The target is levansucrase from Cellulomonas.

Target sequence: MDTLGYQALVHDRLVASGYTVRSAPPSALVGYRRDFRVRWFATTLHLLVHVATTPHVTADGLARFTRASLDHAKLAHGGMRGMQSGVGVVSVVVGDRADDDAHAYALTTTVRDFAAFAWPAVVDLDAQVRSSRTAGPMVGAVYNSWMRAQIDALLPQPDALVGADPR

Starting nanobody, numbered sequentially along the chain: QVKLEESGGGLVQAGGSLRLSCAASGRTFIINHMGWFRQTPGKERELVAAINVGTGRAHYADSVKGRFTISRDNAKSTVYLQMNSLKPEDTAVYYCAALSIYYYLDYWGPGTQVTVSS

A model of the two together, with the target as the first chain:
Amino acid sequence: MDTLGYQALVHDRLVASGYTVRSAPPSALVGYRRDFRVRWFATTLHLLVHVATTPHVTADGLARFTRASLDHAKLAHGGMRGMQSGVGVVSVVVGDRADDDAHAYALTTTVRDFAAFAWPAVVDLDAQVRSSRTAGPMVGAVYNSWMRAQIDALLPQPDALVGADPR
Amino acid sequence: QVKLEESGGGLVQAGGSLRLSCAASGRTFIINHMGWFRQTPGKERELVAAINVGTGRAHYADSVKGRFTISRDNAKSTVYLQMNSLKPEDTAVYYCAALSIYYYLDYWGPGTQVTVSS
């Protein structure tokens, strides 16, 4: 219920943010957008947001979902990656609860392939915490601020939602 | 690991020219794009010019089109920025940058000051 409610909120934010939305294995909810920016060395980024729900998020489960989400993205939109385009993924698992090492995985890991990368994210509704790669010092990665902006726009902090109940 | 070193910055009068160089060393075979960015205090870095080192395709910011030219010498793993008809608003720290074939790794030089006096 709460995980499905959160997923529905992400769906609405994906639509409002101009993503094309569908379902595709491994996920019930996949958002897609393509963006070109001069400041990205004049490259195009194909960005997919994969969303799944589970009662319990484990580190192994998140890692497998992240790999599967990146593999899907490469097949769906990565045919010309490395020429003048790349593929990015945000792999989101929303759980009733999440293990500590699942949170740690989301905070520290980037899954990487040729011209393709994935940032895992965990939403833990019992702990009221979102874990994902966060803003650190700008170290010059030209896509990082875009990736963080998408995560912030699409994945509201669970504790902010608790305070927003009109009743 | 890739290291980038800029040279050629300095002080020049408006209407003058400078040529910046950026030498790449280390694992240069992983570089897919190189380019020049600039930054003035209080503003974000902006792209000036970029080149795909494999195809040679170049792209320029609108503010420098027709005045600046990016070029490469792949044998030396070096890119150049020829800056002509310089204006005071071109004053900035200029950074060489490279994007790897992985698209999640980029490399930055330490920057070189370009100052255009009126």

All structures and changes in binding described here are computed, not measured.

The complex between the target and the Asn32Trp mutant is predicted to be less tight than that of the starting nanobody, which serves as the template. In CDR1, Asn32 hydrogen-bonds to the backbone of target Gly82. Tryptophan keeps this bond, adds another to the Met83 backbone and spreads over target Thr43 and Gly82 through Ser85. Binder Tyr103, however, loses contact with Thr43 and Gly82, suggesting that the indole gains its surface at a neighbour's expense.

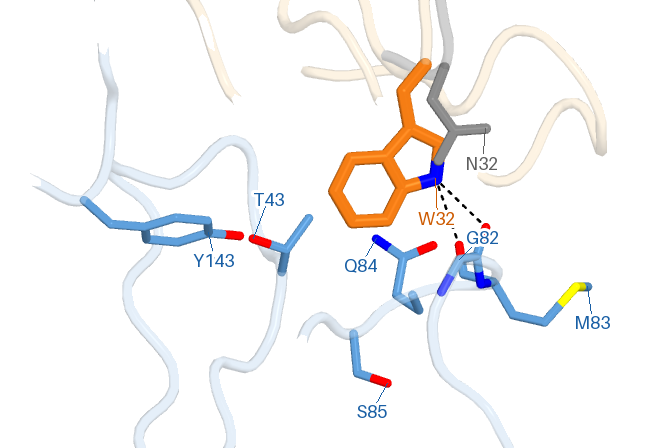
Asn32Trp, with the old side chain in gray, the new one in orange and target residues, including Thr43, Gly82 and Met83, in blue. Only one of the repeated predictions is pictured each time, with dashes for its possible hydrogen bonds; only those that persist from model to model count as bonds in the text.

In the His33Leu mutant, the modelled bond with the target is far weaker than in the template. His33 of CDR1 rests against target Phe41 and Thr43, whereas leucine keeps Phe41 and trades Thr43 for Gln84. The nanobody shifts, and its Asn32 and Asn52 lose their hydrogen bonds to the target backbone at Gly82 and Met83. A branched aliphatic side chain appears to be a poor substitute for the flat, polar imidazole.

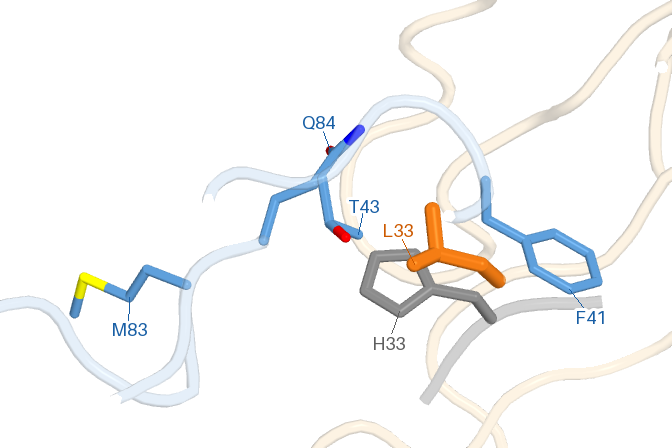
His33Leu beside target Phe41, Thr43, Met83 and Gln84.

Engineered into the template, the Leu99Tyr change is predicted to loosen binding. Leu99 of CDR3 touches target Phe41 and Tyr143. Tyrosine retains both, reaches Val142 and forms a hydrogen bond with Tyr143. Yet the binder moves, again breaking the bonds from its Asn32 and Asn52 to the target backbone. The larger ring probably fits only by pushing the rest of the interface out of register.

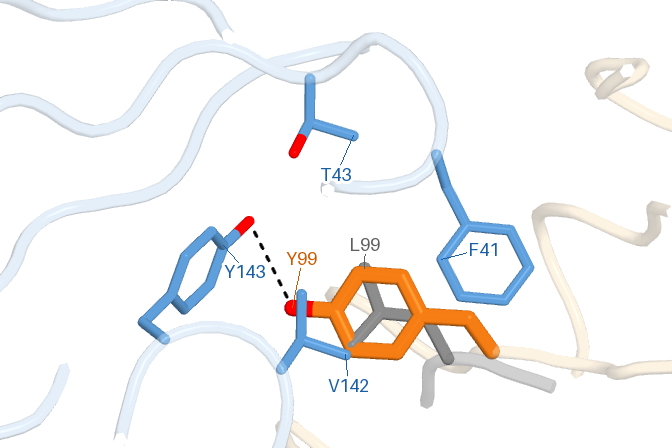
Leu99Tyr with target Phe41, Thr43, Val142 and Tyr143.

For Tyr104Leu, the computed result is a setback. Tyr104 of CDR3 lies against target Arg112 and Phe117. Leucine leaves Arg112 and settles among Gly86, Ala115, Ala116, Phe117 and Tyr143, a surface partly used by binder Tyr103. The nanobody is repositioned, and its Asn32 and Asn52 lose their bonds to the target backbone. Competition with Tyr103 for the same space is a plausible cause.

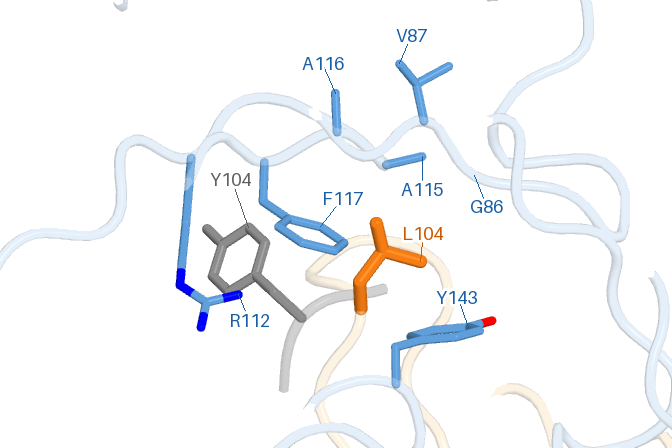
Tyr104Leu among target Gly86, Arg112, Ala115, Phe117 and Tyr143.

Asn52His is classed as affinity-enhancing in the prediction, and this mutant becomes the template. Asn52 of CDR2 hydrogen-bonds to target Gln84 and the backbone of Met83. Histidine gives up the Gln84 bond but engages the backbone at both Gly82 and Met83, while also leaning against Met83. The gain may come from a rigid ring that supplies hydrogen bonding and close packing to the same target loop.

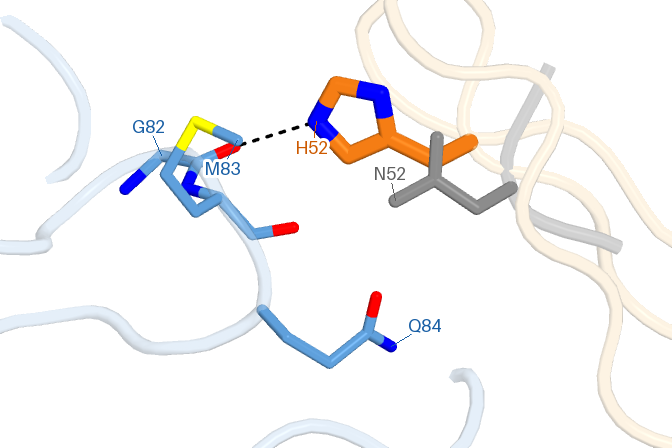
Asn52His next to target Gly82, Met83 and Gln84.

The complex of the target with the His33Tyr mutant is expected to hold together far less tightly than that of the new template. Tyrosine meets target Phe41 and Thr43 as histidine does, so its own contacts do not explain the loss. Elsewhere, binder His52 loses its bond to the target Met83 backbone, and binder Tyr102 parts from target Arg112. Together with the leucine result, this suggests that position 33 depends on the size and polarity of histidine, and that aromatic character is not enough.

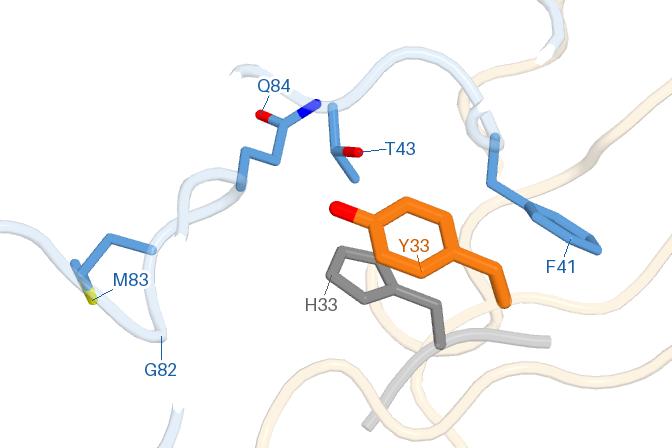
His33Tyr with target Phe41, Thr43 and Gly82 through Gln84.

In the His52Gln mutant, predicted binding is much weaker than in the template. Glutamine still hydrogen-bonds to the backbone of target Gly82 but neither bonds to nor touches Met83. Binder His33 gains a bond to target Gln84, while binder Asn32, His33 and Ala50 lose their respective contacts with Gly82, Thr43 and Phe41. The flexible amide seems unable to hold the target loop as the imidazole does.

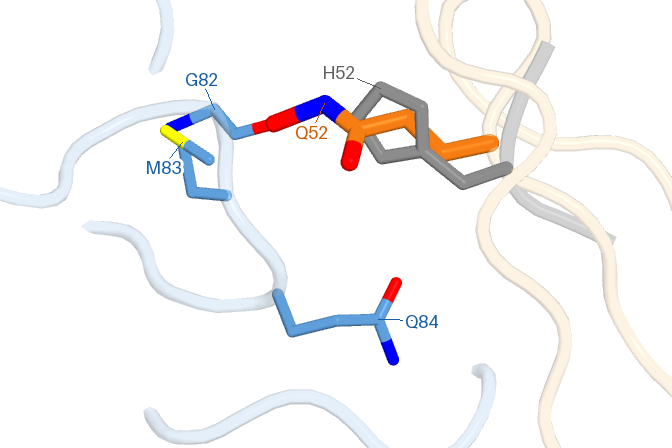
His52Gln alongside target Gly82, Met83 and Gln84.

Introduced into the template, Tyr102Val greatly loosens modelled binding. In this template, Tyr102 of CDR3 lies across Arg112 and Asp113 on a target strand. The valine mutant cannot be placed reliably on the target, so its contacts are unknown. A short, β-branched side chain may lack the reach and broad face with which tyrosine covers these charged residues.

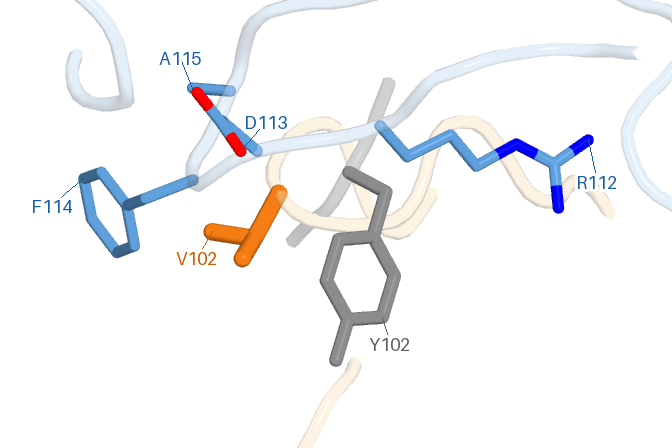
Tyr102Val near target Arg112, Asp113, Phe114 and Ala115.

Leu99Phe amounts to a large predicted setback. Leu99 now touches only target Phe41, and phenylalanine extends to Val142 and Tyr143 as well. As with tyrosine at this position, the nanobody shifts. Binder Asn32 and His52 both lose their bonds to the target Gly82 backbone, and binder Phe37 leaves target Arg39. Both aromatic changes point to a site with too little room for a ring in the template's orientation.

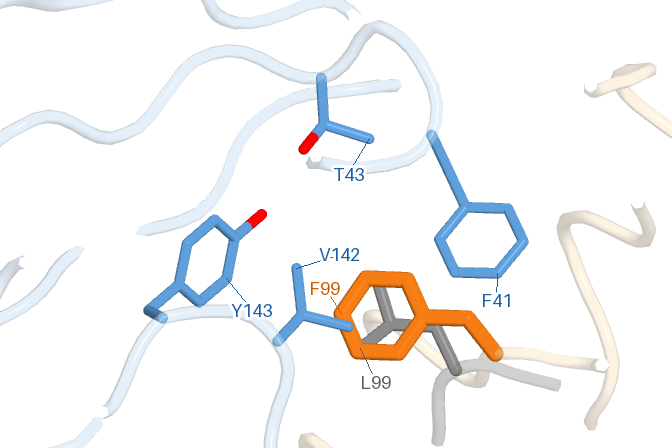
Leu99Phe beside target Phe41, Thr43, Val142 and Tyr143.

Asp106Leu is computed to be strongly affinity-reducing. Asp106 of CDR3 sits against target Gly140 and Ala141 and hydrogen-bonds to the backbone from Gly140 through Val142. A target helix begins here, and the exposed amide groups at the start of a helix generally suit a carboxylate. Leucine keeps the main-chain bond with Gly140 and touches target Phe41, but its side chain cannot accept hydrogen bonds, which probably accounts for the loss.

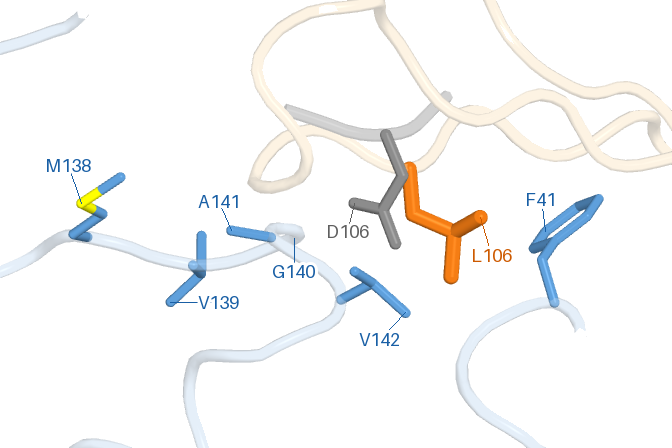
Asp106Leu with target Phe41, Gly140, Ala141 and Val142.

The complex between the target and the Tyr102Arg mutant is predicted to be far looser than that of the template. Tyrosine covers target Arg112 and Asp113, while the arginine mutant yields no dependable bound structure. Although arginine could in principle pair with Asp113, it would also bring a positive charge close to Arg112. Considered with valine, it suggests a preference for a neutral aromatic side chain here.

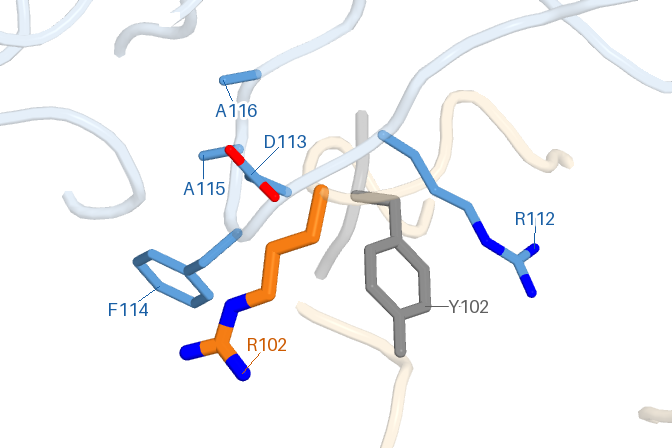
Tyr102Arg, with the mutant laid onto the template's pose, near target Arg112 through Ala116.

In the His52Ala mutant, the bond with the target is expected to be far weaker than in the template. The change removes the ring that touches target Met83 and hydrogen-bonds to the backbone of Gly82 and Met83. No trustworthy arrangement of the complex emerges, so new contacts cannot be assigned. Like the glutamine result, this is consistent with His52 anchoring CDR2 to the target loop.

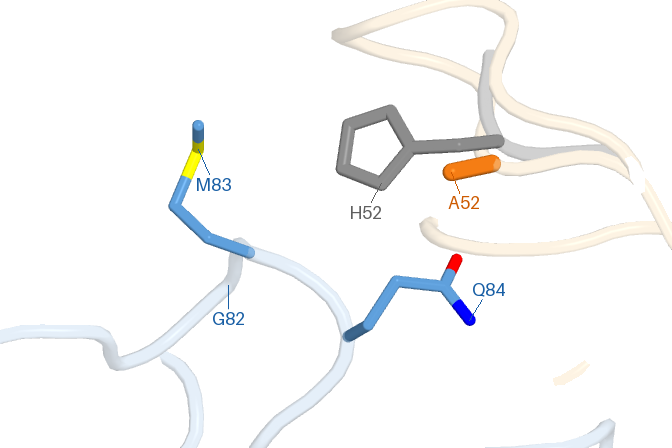
His52Ala near target Gly82, Met83 and Gln84.

Built into the template, the Tyr104Pro change tightens predicted binding, and it is carried forward alongside His52. Tyr104 contacts target Thr110 and Phe117 in the outgoing template, whereas proline contacts Arg112 and Phe117. Its CDR3 neighbours rearrange: Leu105 meets target Arg112 as Tyr102 leaves it, and Tyr103 gains target Ala116 while losing Thr43 and Gly82. Proline restricts the backbone and may steady the loop against the target strand without intruding on Tyr103.

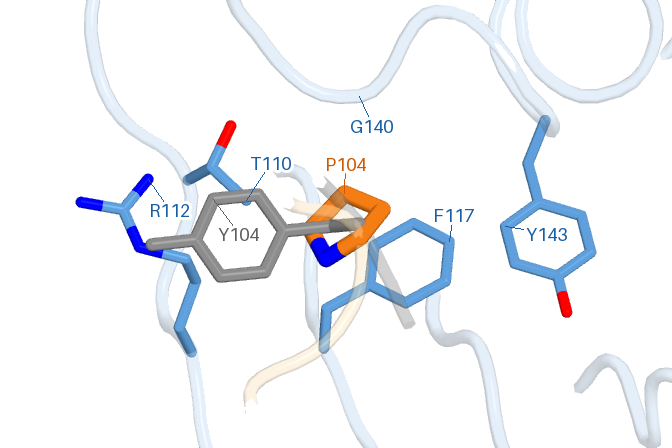
Tyr104Pro with target Thr110, Arg112 and Phe117.

For Pro104Phe, the modelled outcome is a major setback relative to the proline template. Phenylalanine keeps target Phe117 but abandons Arg112 for Gly86, Ala115, Ala116 and Tyr143, the same surface that leucine occupies from this position. Binder Tyr103 in turn loses target Ala116 and Phe117. This supports the inference that leucine and phenylalanine crowd Tyr103, whereas proline and tyrosine stay clear of its site.

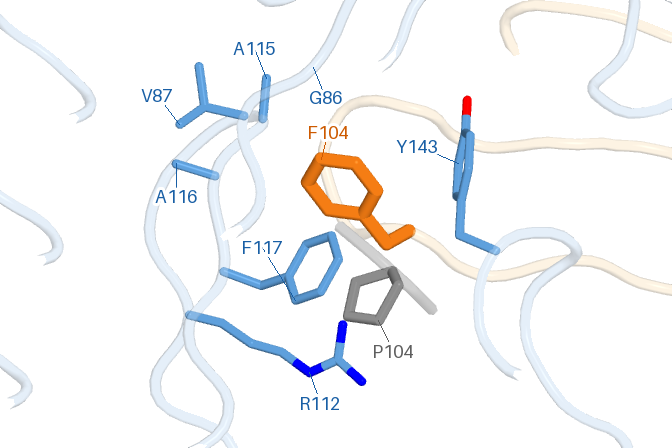
Pro104Phe among target Gly86, Arg112, Ala116, Phe117 and Tyr143.

Ala50Phe is classed as sharply reducing predicted affinity relative to the template. Ala50 of CDR2 touches target Phe41, and phenylalanine finds no additional partner. The nanobody changes position, separating its Asn32, His33 and Phe37 from target Gly82, Thr43 and Arg39, respectively. The small methyl group probably leaves room for Phe41 that a benzyl group takes away.

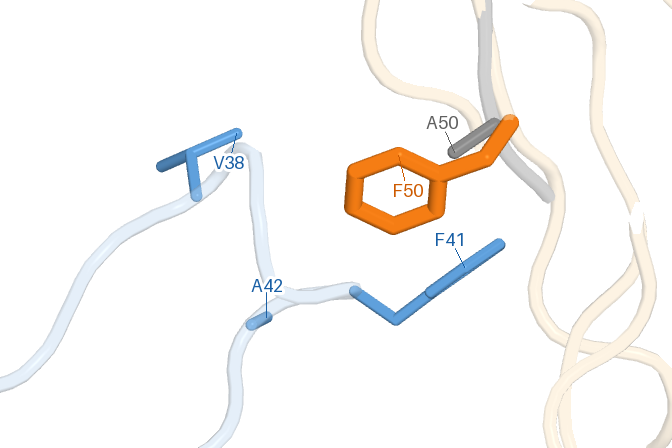
Ala50Phe, with the template laid onto the mutant's pose, beside target Val38, Phe41 and Ala42.

The best design overall combines Asn52His and Tyr104Pro and is predicted to bind more tightly than the starting nanobody, with a confidently modelled interface.

Final sequence: QVKLEESGGGLVQAGGSLRLSCAASGRTFIINHMGWFRQTPGKERELVAAIHVGTGRAHYADSVKGRFTISRDNAKSTVYLQMNSLKPEDTAVYYCAALSIYYPLDYWGPGTQVTVSS

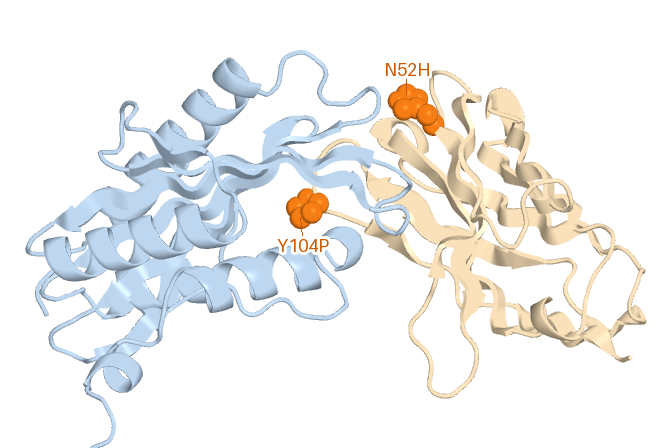
The whole final complex, with the target in pale blue, the binder in pale orange and binder His52 and Pro104 as orange spheres.

The predictions favor a binder that surrounds target Phe41 without crowding it, using His33, Phe37, Ala50, Ala97 and Leu99. Histidine is preferred to leucine or tyrosine at 33, a small side chain at 50, and leucine to an aromatic ring at 99. Exposed target backbone calls for well-fitted polar partners: Asn32 for target Gly82, His52 for Gly82 and Met83, and Asp106 for the helix start at Ala141 and Val142.

Along the target strand from Arg112 to Phe117, the favored CDR3 bonds its Ile101 main chain to target Ala115, keeps tyrosine at 102 and places proline at 104 beside Tyr103. The support for Tyr102 predates the proline change, and it has no evident contact in the final model. The changes to avoid are added bulk at binder positions 32, 50 and 99, leucine or phenylalanine at 104, and the loss of side-chain hydrogen bonds at 52 or 106. In these models, a residue that touches more of the target is no advantage when it displaces its neighbours or pulls the binder away from the target's backbone.